Designing a minibinder against 3-methyl-2-oxobutanoate hydroxymethyltransferase

The starting design is a 63-residue minibinder that lays its first strand alongside a target strand and rests its helix on a neighboring hydrophobic surface. The target is 3-methyl-2-oxobutanoate hydroxymethyltransferase from Hyphomicrobiales, possibly just one domain of it. All structures and outcomes here are computed predictions, not laboratory measurements.

Target sequence: MQSESAKMTTAHEAGYRVQYANSKPRAAKVIALDPASAEIVEEISKKQWNGAAFFTSLAFTAEGSPGAGGGDLKAWLKDLAGRTMDLVAEVEHSDFVVVITTTGADARAVSVIADACALFNKSLVGLIVPGHDDSDAATTESMKYLRPYTRMLVIASGTDYIEAMLTALRA

Starting binder sequence: EPPPPFPFDVELFIDVKSPEDLELGRDVIRFFKEELERDEDVKRFNIEIRDREGRVYDFRLRR

Co-folded model of the target and the binder:
Amino acid sequence: MQSESAKMTTAHEAGYRVQYANSKPRAAKVIALDPASAEIVEEISKKQWNGAAFFTSLAFTAEGSPGAGGGDLKAWLKDLAGRTMDLVAEVEHSDFVVVITTTGADARAVSVIADACALFNKSLVGLIVPGHDDSDAATTESMKYLRPYTRMLVIASGTDYIEAMLTALRA
Amino acid sequence: EPPPPFPFDVELFIDVKSPEDLELGRDVIRFFKEELERDEDVKRFNIEIRDREGRVYDFRLRR
């Protein structure tokens, strides 16, 4: 059928396809800004992900841990197992960052996350989804929090797209 | 006084400040275009793109 030369070419093509067919995963850091968003992130995290990691932003302090050094920006995340993670370190090791908030929730933490993204020139993607208060006024308020800091902002009337969008972004 | 209505089922804003933003933004735009073609429940869609000079372009779909 085929020569050894053709067989080597086929193996080379197969190796090339394996390297690119699974796509290079992006190290997405997905951060829920409020309790309703944390429930969404917890549900989404149950799927298989190649590079995505999931967190909540329950509290930020000016000084989170003794001995963390003299850095100007100190903030903490919780992963879904409840472990405390350093926001700046997680953003540094990301390819991009996603924040999720629900309408009507307090999204002020986005500014601290945006500061971390700016330190390393990382893209910050914002997702605004319907919350308990999904009025036009609440939606506009959520947009005012996120729009100044996000390079991409999605405002959607549902949550069904989040998992598929992250998959399409190679998270 | 009532606030202005929020007219879109999906609204996408993209600020391109770096080549990395362009690559990621291209992927996001492609995803939503494909989803919008498949999902007839989405009645309104708006994409707003801001270039590095701050100029704004928008594209709208209504059904």

Backbone hydrogen bonds join the binder to the target's Arg151, Leu153, Ile155 and Ser157. The binder's Phe13, Leu24, Val28, Phe31 and Phe32 make nonpolar contacts, while its Asp15, Asp21 and Asp27 form salt bridges with target arginines. Each variant is made from, and compared with, the best design so far. Mutations always refer to binder residues.

What happens with glutamine in place of Asp15 and glutamate in place of Arg50? The variant ranks about the same and is not kept. On the first strand, Gln15 trades a salt bridge with the target's Arg147 for a hydrogen bond, and the pose shifts. On the second, Glu50 removes a positive charge near that arginine. The effects may cancel.

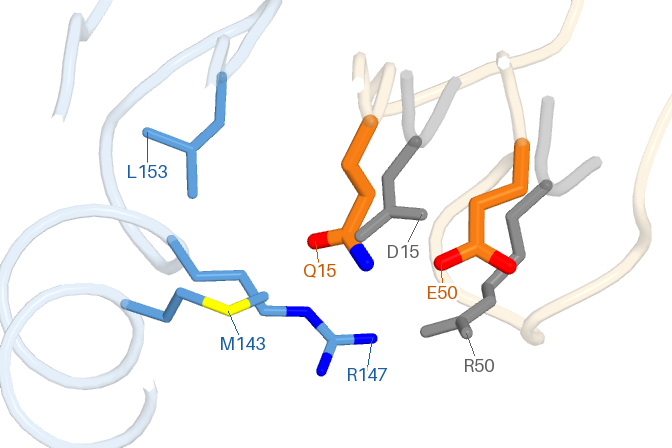
Gln15 and Glu50 with target Met143, Arg147 and Leu153, the old binder overlaid on the new pose; old side chains are gray, new ones orange and target residues blue. Throughout, dashed lines are the polar contacts of just the one model drawn; some don't hold up in repeat predictions, and the text doesn't count them.

How about leucine in place of Asp15 and glutamine in place of Leu24? The modelled interaction gets weaker, and no reliable pose emerges. Leucine cannot form a salt bridge with the target's Arg147, and polar glutamine may suit its Met152 and Leu169 less well than the helix's Leu24 did. Either could be responsible.

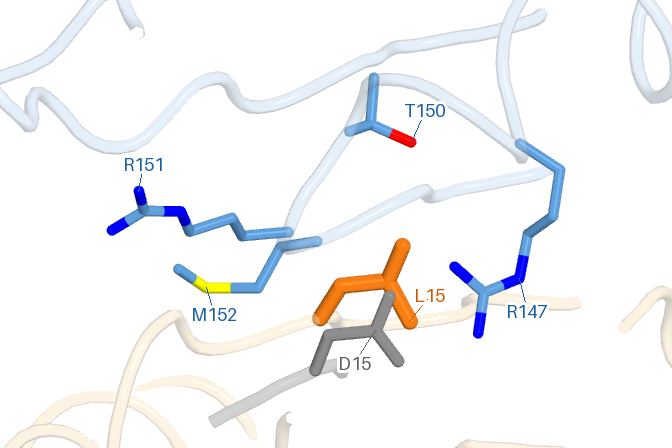
Leu15 with target Arg147, Thr150, Arg151 and Met152, the variant overlaid on the earlier pose.

What does leucine in place of Asp21 do? It ranks far worse, with no dependable binding arrangement. Asp21, in the helix, lies against the target's Arg151 and forms a salt bridge that a hydrocarbon side chain cannot replace.

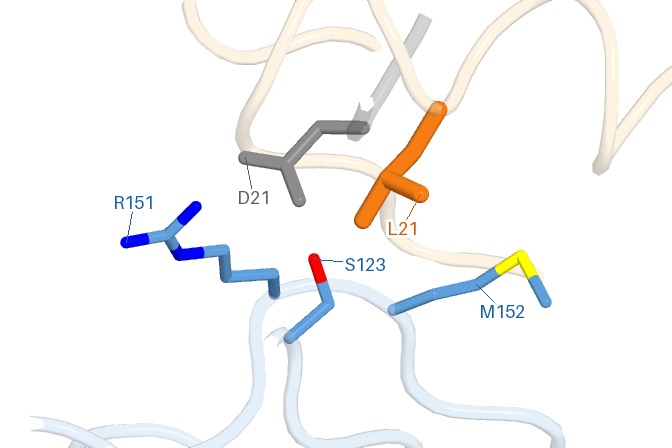
Leu21 with target Ser123, Arg151 and Met152.

And asparagine in place of Asp21? This is expected to reduce affinity, and the pose is again uncertain. Asparagine keeps aspartate's size and can hydrogen-bond, which suggests that the charge itself matters opposite the target's Arg151.

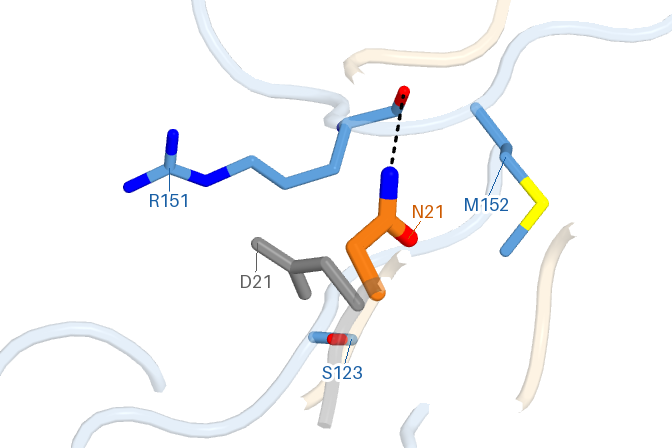
Asn21 with target Ser123, Arg151 and Met152.

How does asparagine in place of Asp39 fare? The modelled interaction gets much stronger, making this the best design so far. Asp39, in a loop, hydrogen-bonded to the target's Tyr161, whereas Asn39 has no lasting contact. Shedding a charge near a hydrophobic surface might help, but the contacts do not explain the gain.

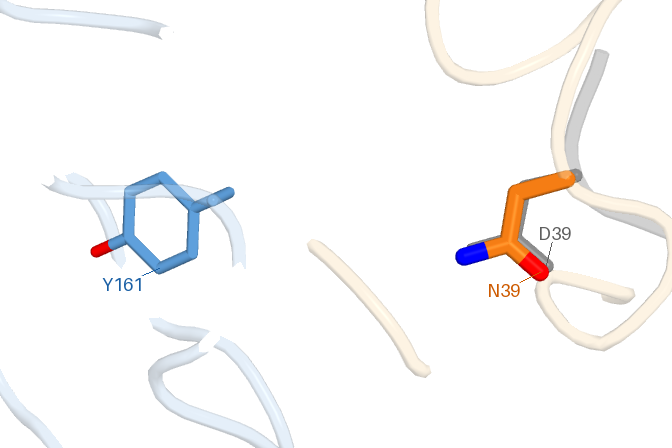
Asn39 with target Tyr161.

What follows from asparagine in place of Arg38? The variant ranks worse. Neither side chain at this helix position touches the target consistently, so the contacts offer no reason.

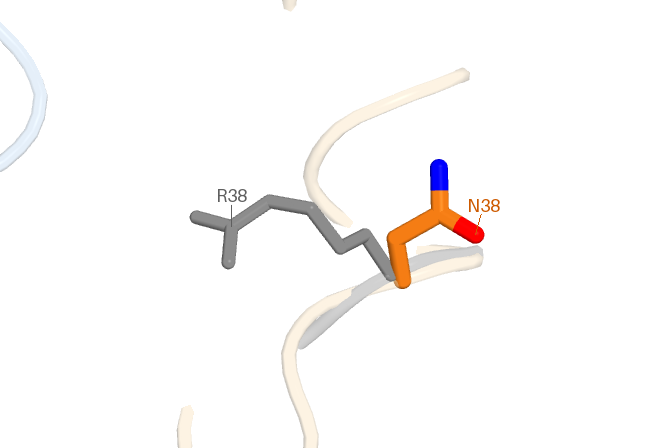
Asn38, with no target residue close enough to draw.

What about threonine in place of Ser18 and arginine in place of Asp41? These loop mutations are expected to enhance affinity, and both are carried forward. Thr18 grazes the target's Arg151, as serine did, and now also its Asn121. Arg41 forms a salt bridge with the target's Asp160, where aspartate had no stable partner. That bridge is a plausible cause, though neither mutation is tested alone.

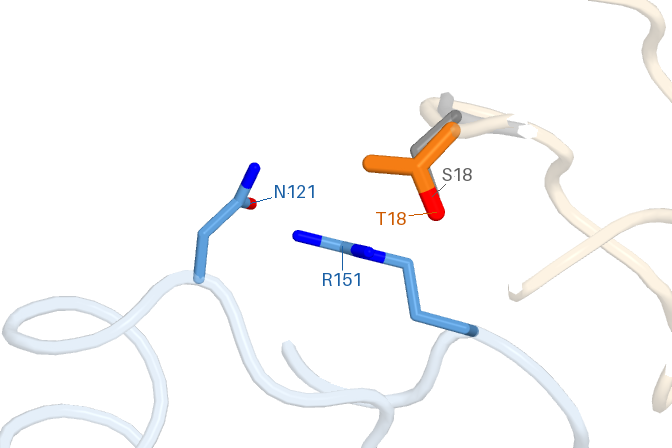
Thr18 with target Asn121 and Arg151.

What comes of isoleucine in place of Val10 and glutamate in place of Asp15? The modelled interaction gets much weaker. The binder adopts a different pose, with Ile10 against the target's Tyr161. Glu15 forms a salt bridge with the target's Arg147, which Asp15 no longer does in the best design so far, and its backbone bond moves from the target's Arg151 to Leu153. New contacts need not mean a better fit.

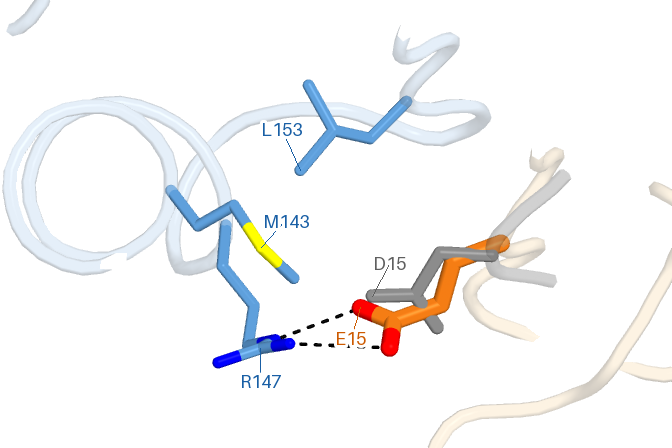
Glu15 with target Met143, Arg147 and Leu153, the old binder overlaid on the new pose.

How do valine in place of Phe31 and threonine in place of Glu37 compare? The variant ranks far worse. Phe31 reaches from the binder's helix across the target's Tyr161, Ala164, Met165 and Ala168, while valine meets only the alanines and the pose shifts. Position 37 makes no regular contact either way, so losing the ring is the likelier cause.

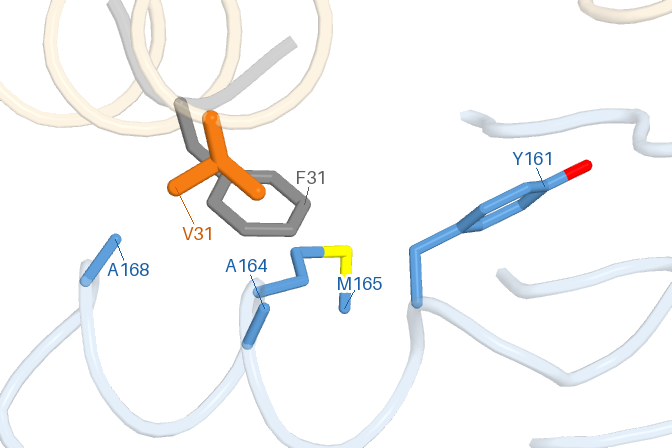
Val31 with target Tyr161, Ala164, Met165 and Ala168.

What is the effect of tyrosine in place of Asp15 and isoleucine in place of Gly25? Predicted affinity falls sharply, and no trustworthy pose is found. Asp15 sat against the target's Arg151, and Gly25, in the helix, just brushed its Met152. Added bulk at either position could crowd the interface.

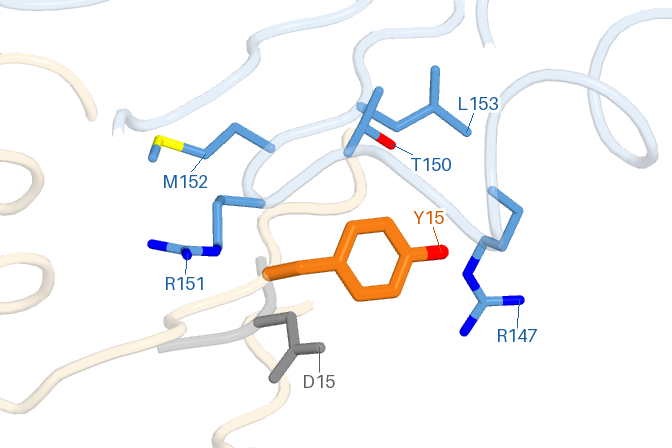
Tyr15 with target Arg147 and Thr150 through Leu153, the variant overlaid on the earlier pose.

What about alanine in place of Leu12 and tyrosine in place of Glu23? The modelled interaction weakens. Like leucine, Ala12 on the strand only skims the target's Leu153 and Val154. Tyr23 on the helix adds a light touch on the target's Tyr16 to the one on Arg26. The binder's Leu24 loses the target's Met152 while its Val28 gains it, so repacking may contribute, but the cause is unclear.

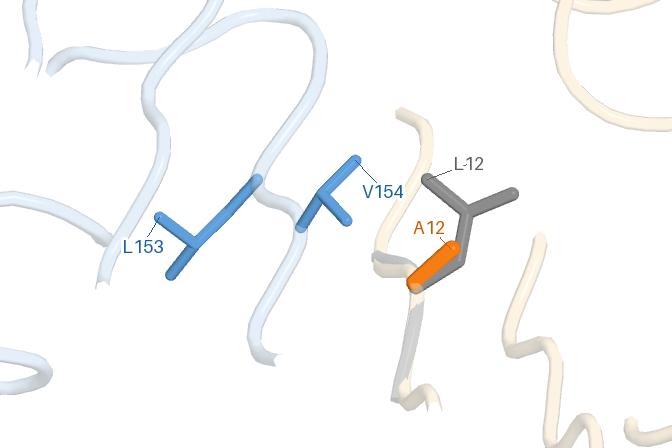
Ala12 with target Leu153 and Val154.

What happens with asparagine in place of Phe13 and aspartate in place of Gly25? The variant ranks much worse and sits differently. Phe13 lay against the target's Met143, Arg147 and Leu153 and made a backbone bond to Leu153, all of which Asn13 loses. Asp25 gains a salt bridge with the target's Arg151 and contact with Met152, apparently too little to compensate.

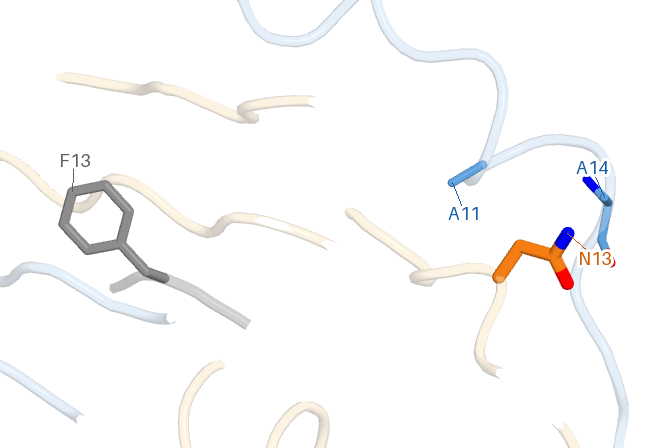
Asn13 with target Ala11 and Ala14, the old binder overlaid on the new pose.

What does glutamate in place of Asp15 do alone? It is expected to reduce affinity greatly. Glu15 again reaches the target's Arg147 and bonds to the backbone of Leu153. The binder's Glu11 switches its backbone bond from the target's Ile155 to Ser157, suggesting that the strand slips along its partner. One extra methylene thus suffices for a large predicted loss, without Ile10.

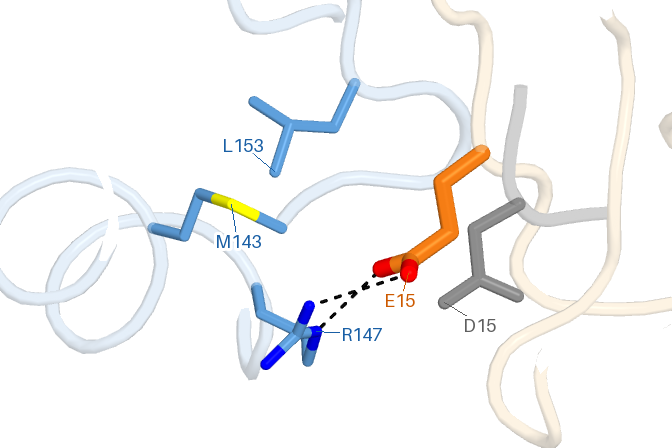
Glu15 with target Met143, Arg147 and Leu153, the old binder overlaid on the new pose.

How does isoleucine in place of Phe31 fare? The modelled interaction gets far weaker. Of the ring's target contacts, only Ala168 remains. The pose shifts, and the binder's Asp27 loses its salt bridge with the target's Arg26. Together with the valine variant, this suggests that the site needs a broad ring more than simple hydrophobicity.

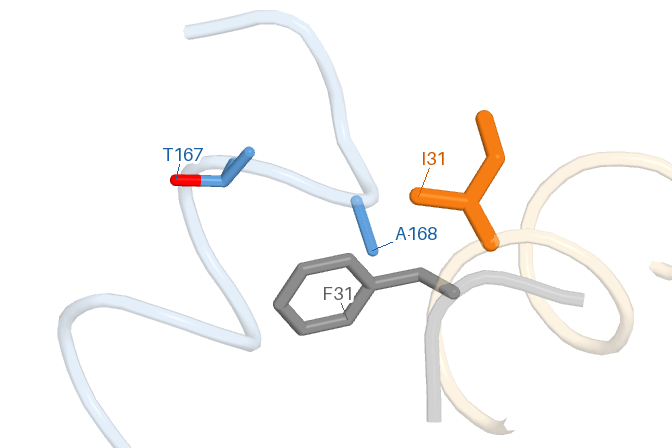
Ile31 with target Thr167 and Ala168, the old binder overlaid on the new pose.

What results from lysine in place of Pro5 and methionine in place of Val10? The variant ranks far worse. Lys5, in the opening loop, only grazes the target's Asp136. Met10 presses on the target's Ala156 and Tyr161, where valine made only light contact with Val154 through Ala156. As the pose shifts, the binder's Phe32 loses the target's Tyr161 and Met165, so the longer side chain may be displacing the helix.

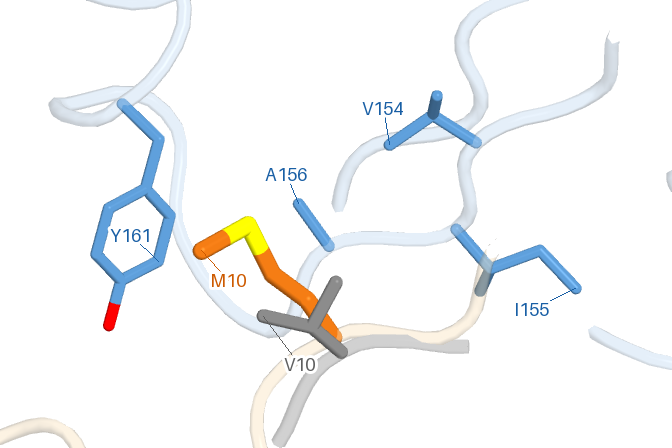
Met10 with target Val154, Ile155, Ala156 and Tyr161.

What about methionine in place of Phe8 and arginine in place of Glu34? The modelled interaction gets stronger, and this becomes the best design so far. Phe8 had no settled contact, but flexible Met8 reaches from the loop to the target's Gly158 and Tyr161. Helix position 34 stays out of steady contact. The new packing may explain the gain, although the charge reversal could contribute.

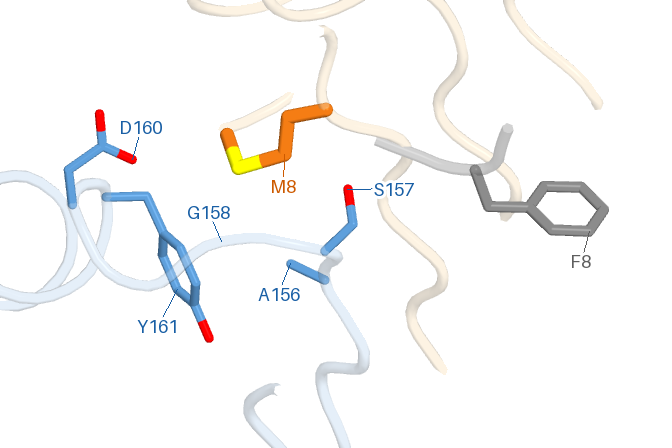
Met8 with target Ala156, Ser157, Gly158, Asp160 and Tyr161, the old binder overlaid on the new pose.

How do glycine in place of Asp21 and glutamate in place of Phe31 turn out? Affinity is predicted to drop steeply, and no pose is convincing. Glycine cannot keep the side-chain bonds to the target's Ser123 and Arg151, and glutamate puts a charge where the ring covered a nonpolar patch. Both probably hurt.

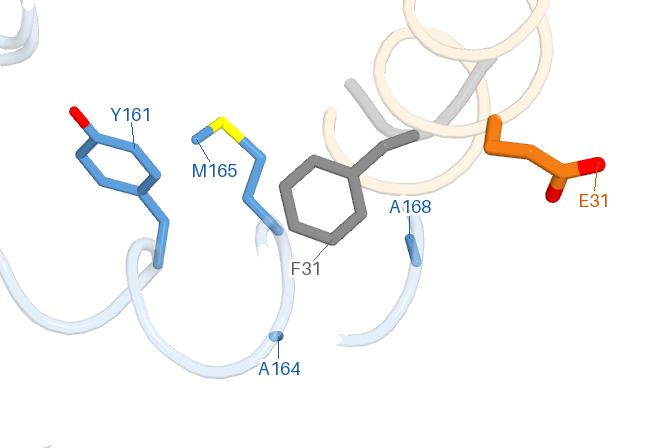
Glu31 with target Tyr161, Ala164, Met165 and Ala168, the variant overlaid on the earlier pose.

What comes of arginine in place of Asp15 and glutamate in place of Lys17? Predicted affinity is essentially unchanged, and the variant is not kept. Arg15 retains the backbone bond to the target's Arg151 and hydrogen-bonds to the backbone of its Pro148. Glu17, in a loop, rests on Arg151 as lysine did, and may offset the positive charge that Arg15 brings close to it.

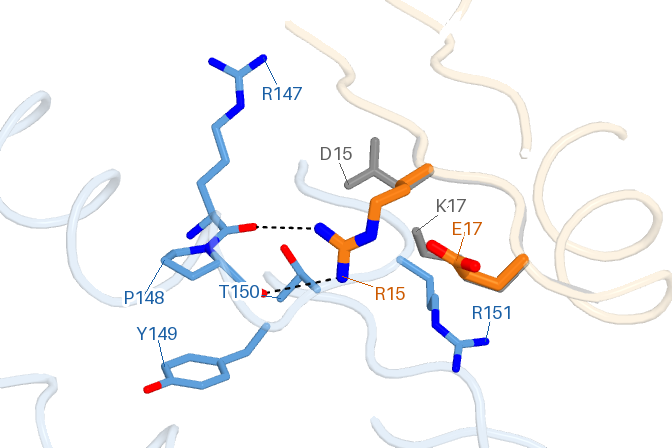
Arg15 and Glu17 with target Arg147 through Arg151.

What happens with lysine in place of Phe13 and valine in place of Phe32? The variant ranks far worse. In a shifted pose, Lys13 bonds to the backbones of the target's Arg147 and Leu153 but loses the ring's packing. Val32, in the helix, gives up the target's Val154, Tyr161 and Met165. Either lost ring could account for the result.

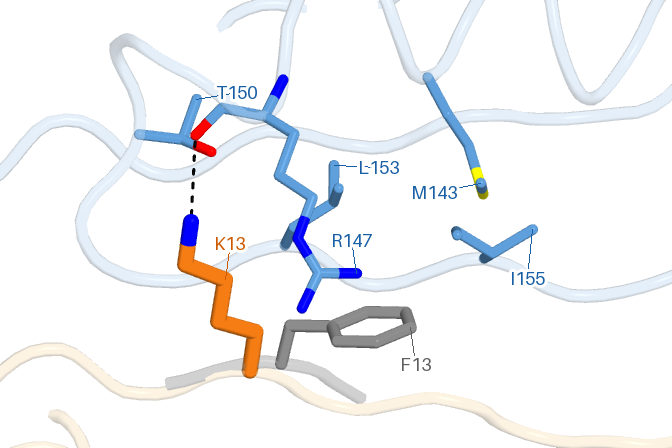
Lys13 with target Met143, Arg147, Thr150, Leu153 and Ile155.

The best design overall carries Met8, Thr18, Arg34, Asn39 and Arg41. It ranks far better than the start and has a confidently predicted interface. The salt bridge between its Arg41 and the target's Asp160 no longer appears, so that contact may not be essential.

Final binder sequence: EPPPPFPMDVELFIDVKTPEDLELGRDVIRFFKRELERNERVKRFNIEIRDREGRVYDFRLRR

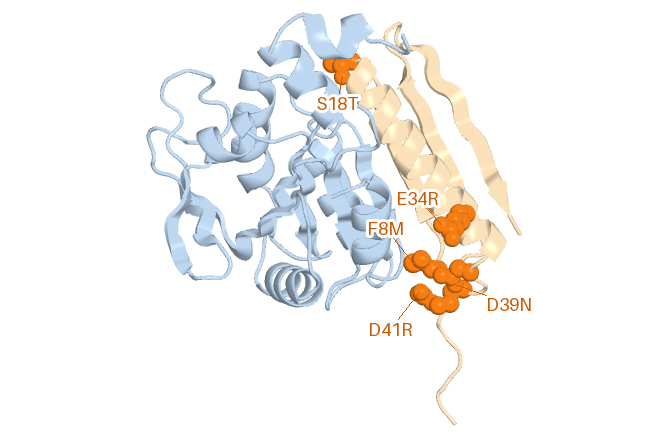
The final complex, with the target pale blue, the binder pale orange and side chains that differ from the start as orange spheres.

Against this target, the predictions favor a strand paired in register with the target's Arg151 through Ser157, flanked by broad hydrophobic side chains. The binder's Phe31 should cover the target's Tyr161, Ala164, Met165 and Ala168. Its Phe13, against the target's Met143 and Leu153, its Phe32, against Val154 and Met165, and its Leu24, against Met152 and Leu169, also look worth keeping, though each changes only alongside another mutation.

They also favor aspartate at binder position 21, facing the target's Arg151, and neutral asparagine over aspartate at 39. Methionine at 8 is promising. They argue against smaller aliphatic residues at 31, glutamate at 15 and, less certainly, extra bulk at 10. Position 15 tolerates glutamine or arginine when paired with another mutation, so it need not be acidic. A new salt bridge is of doubtful value if it comes with a slipped strand or lost aromatic packing.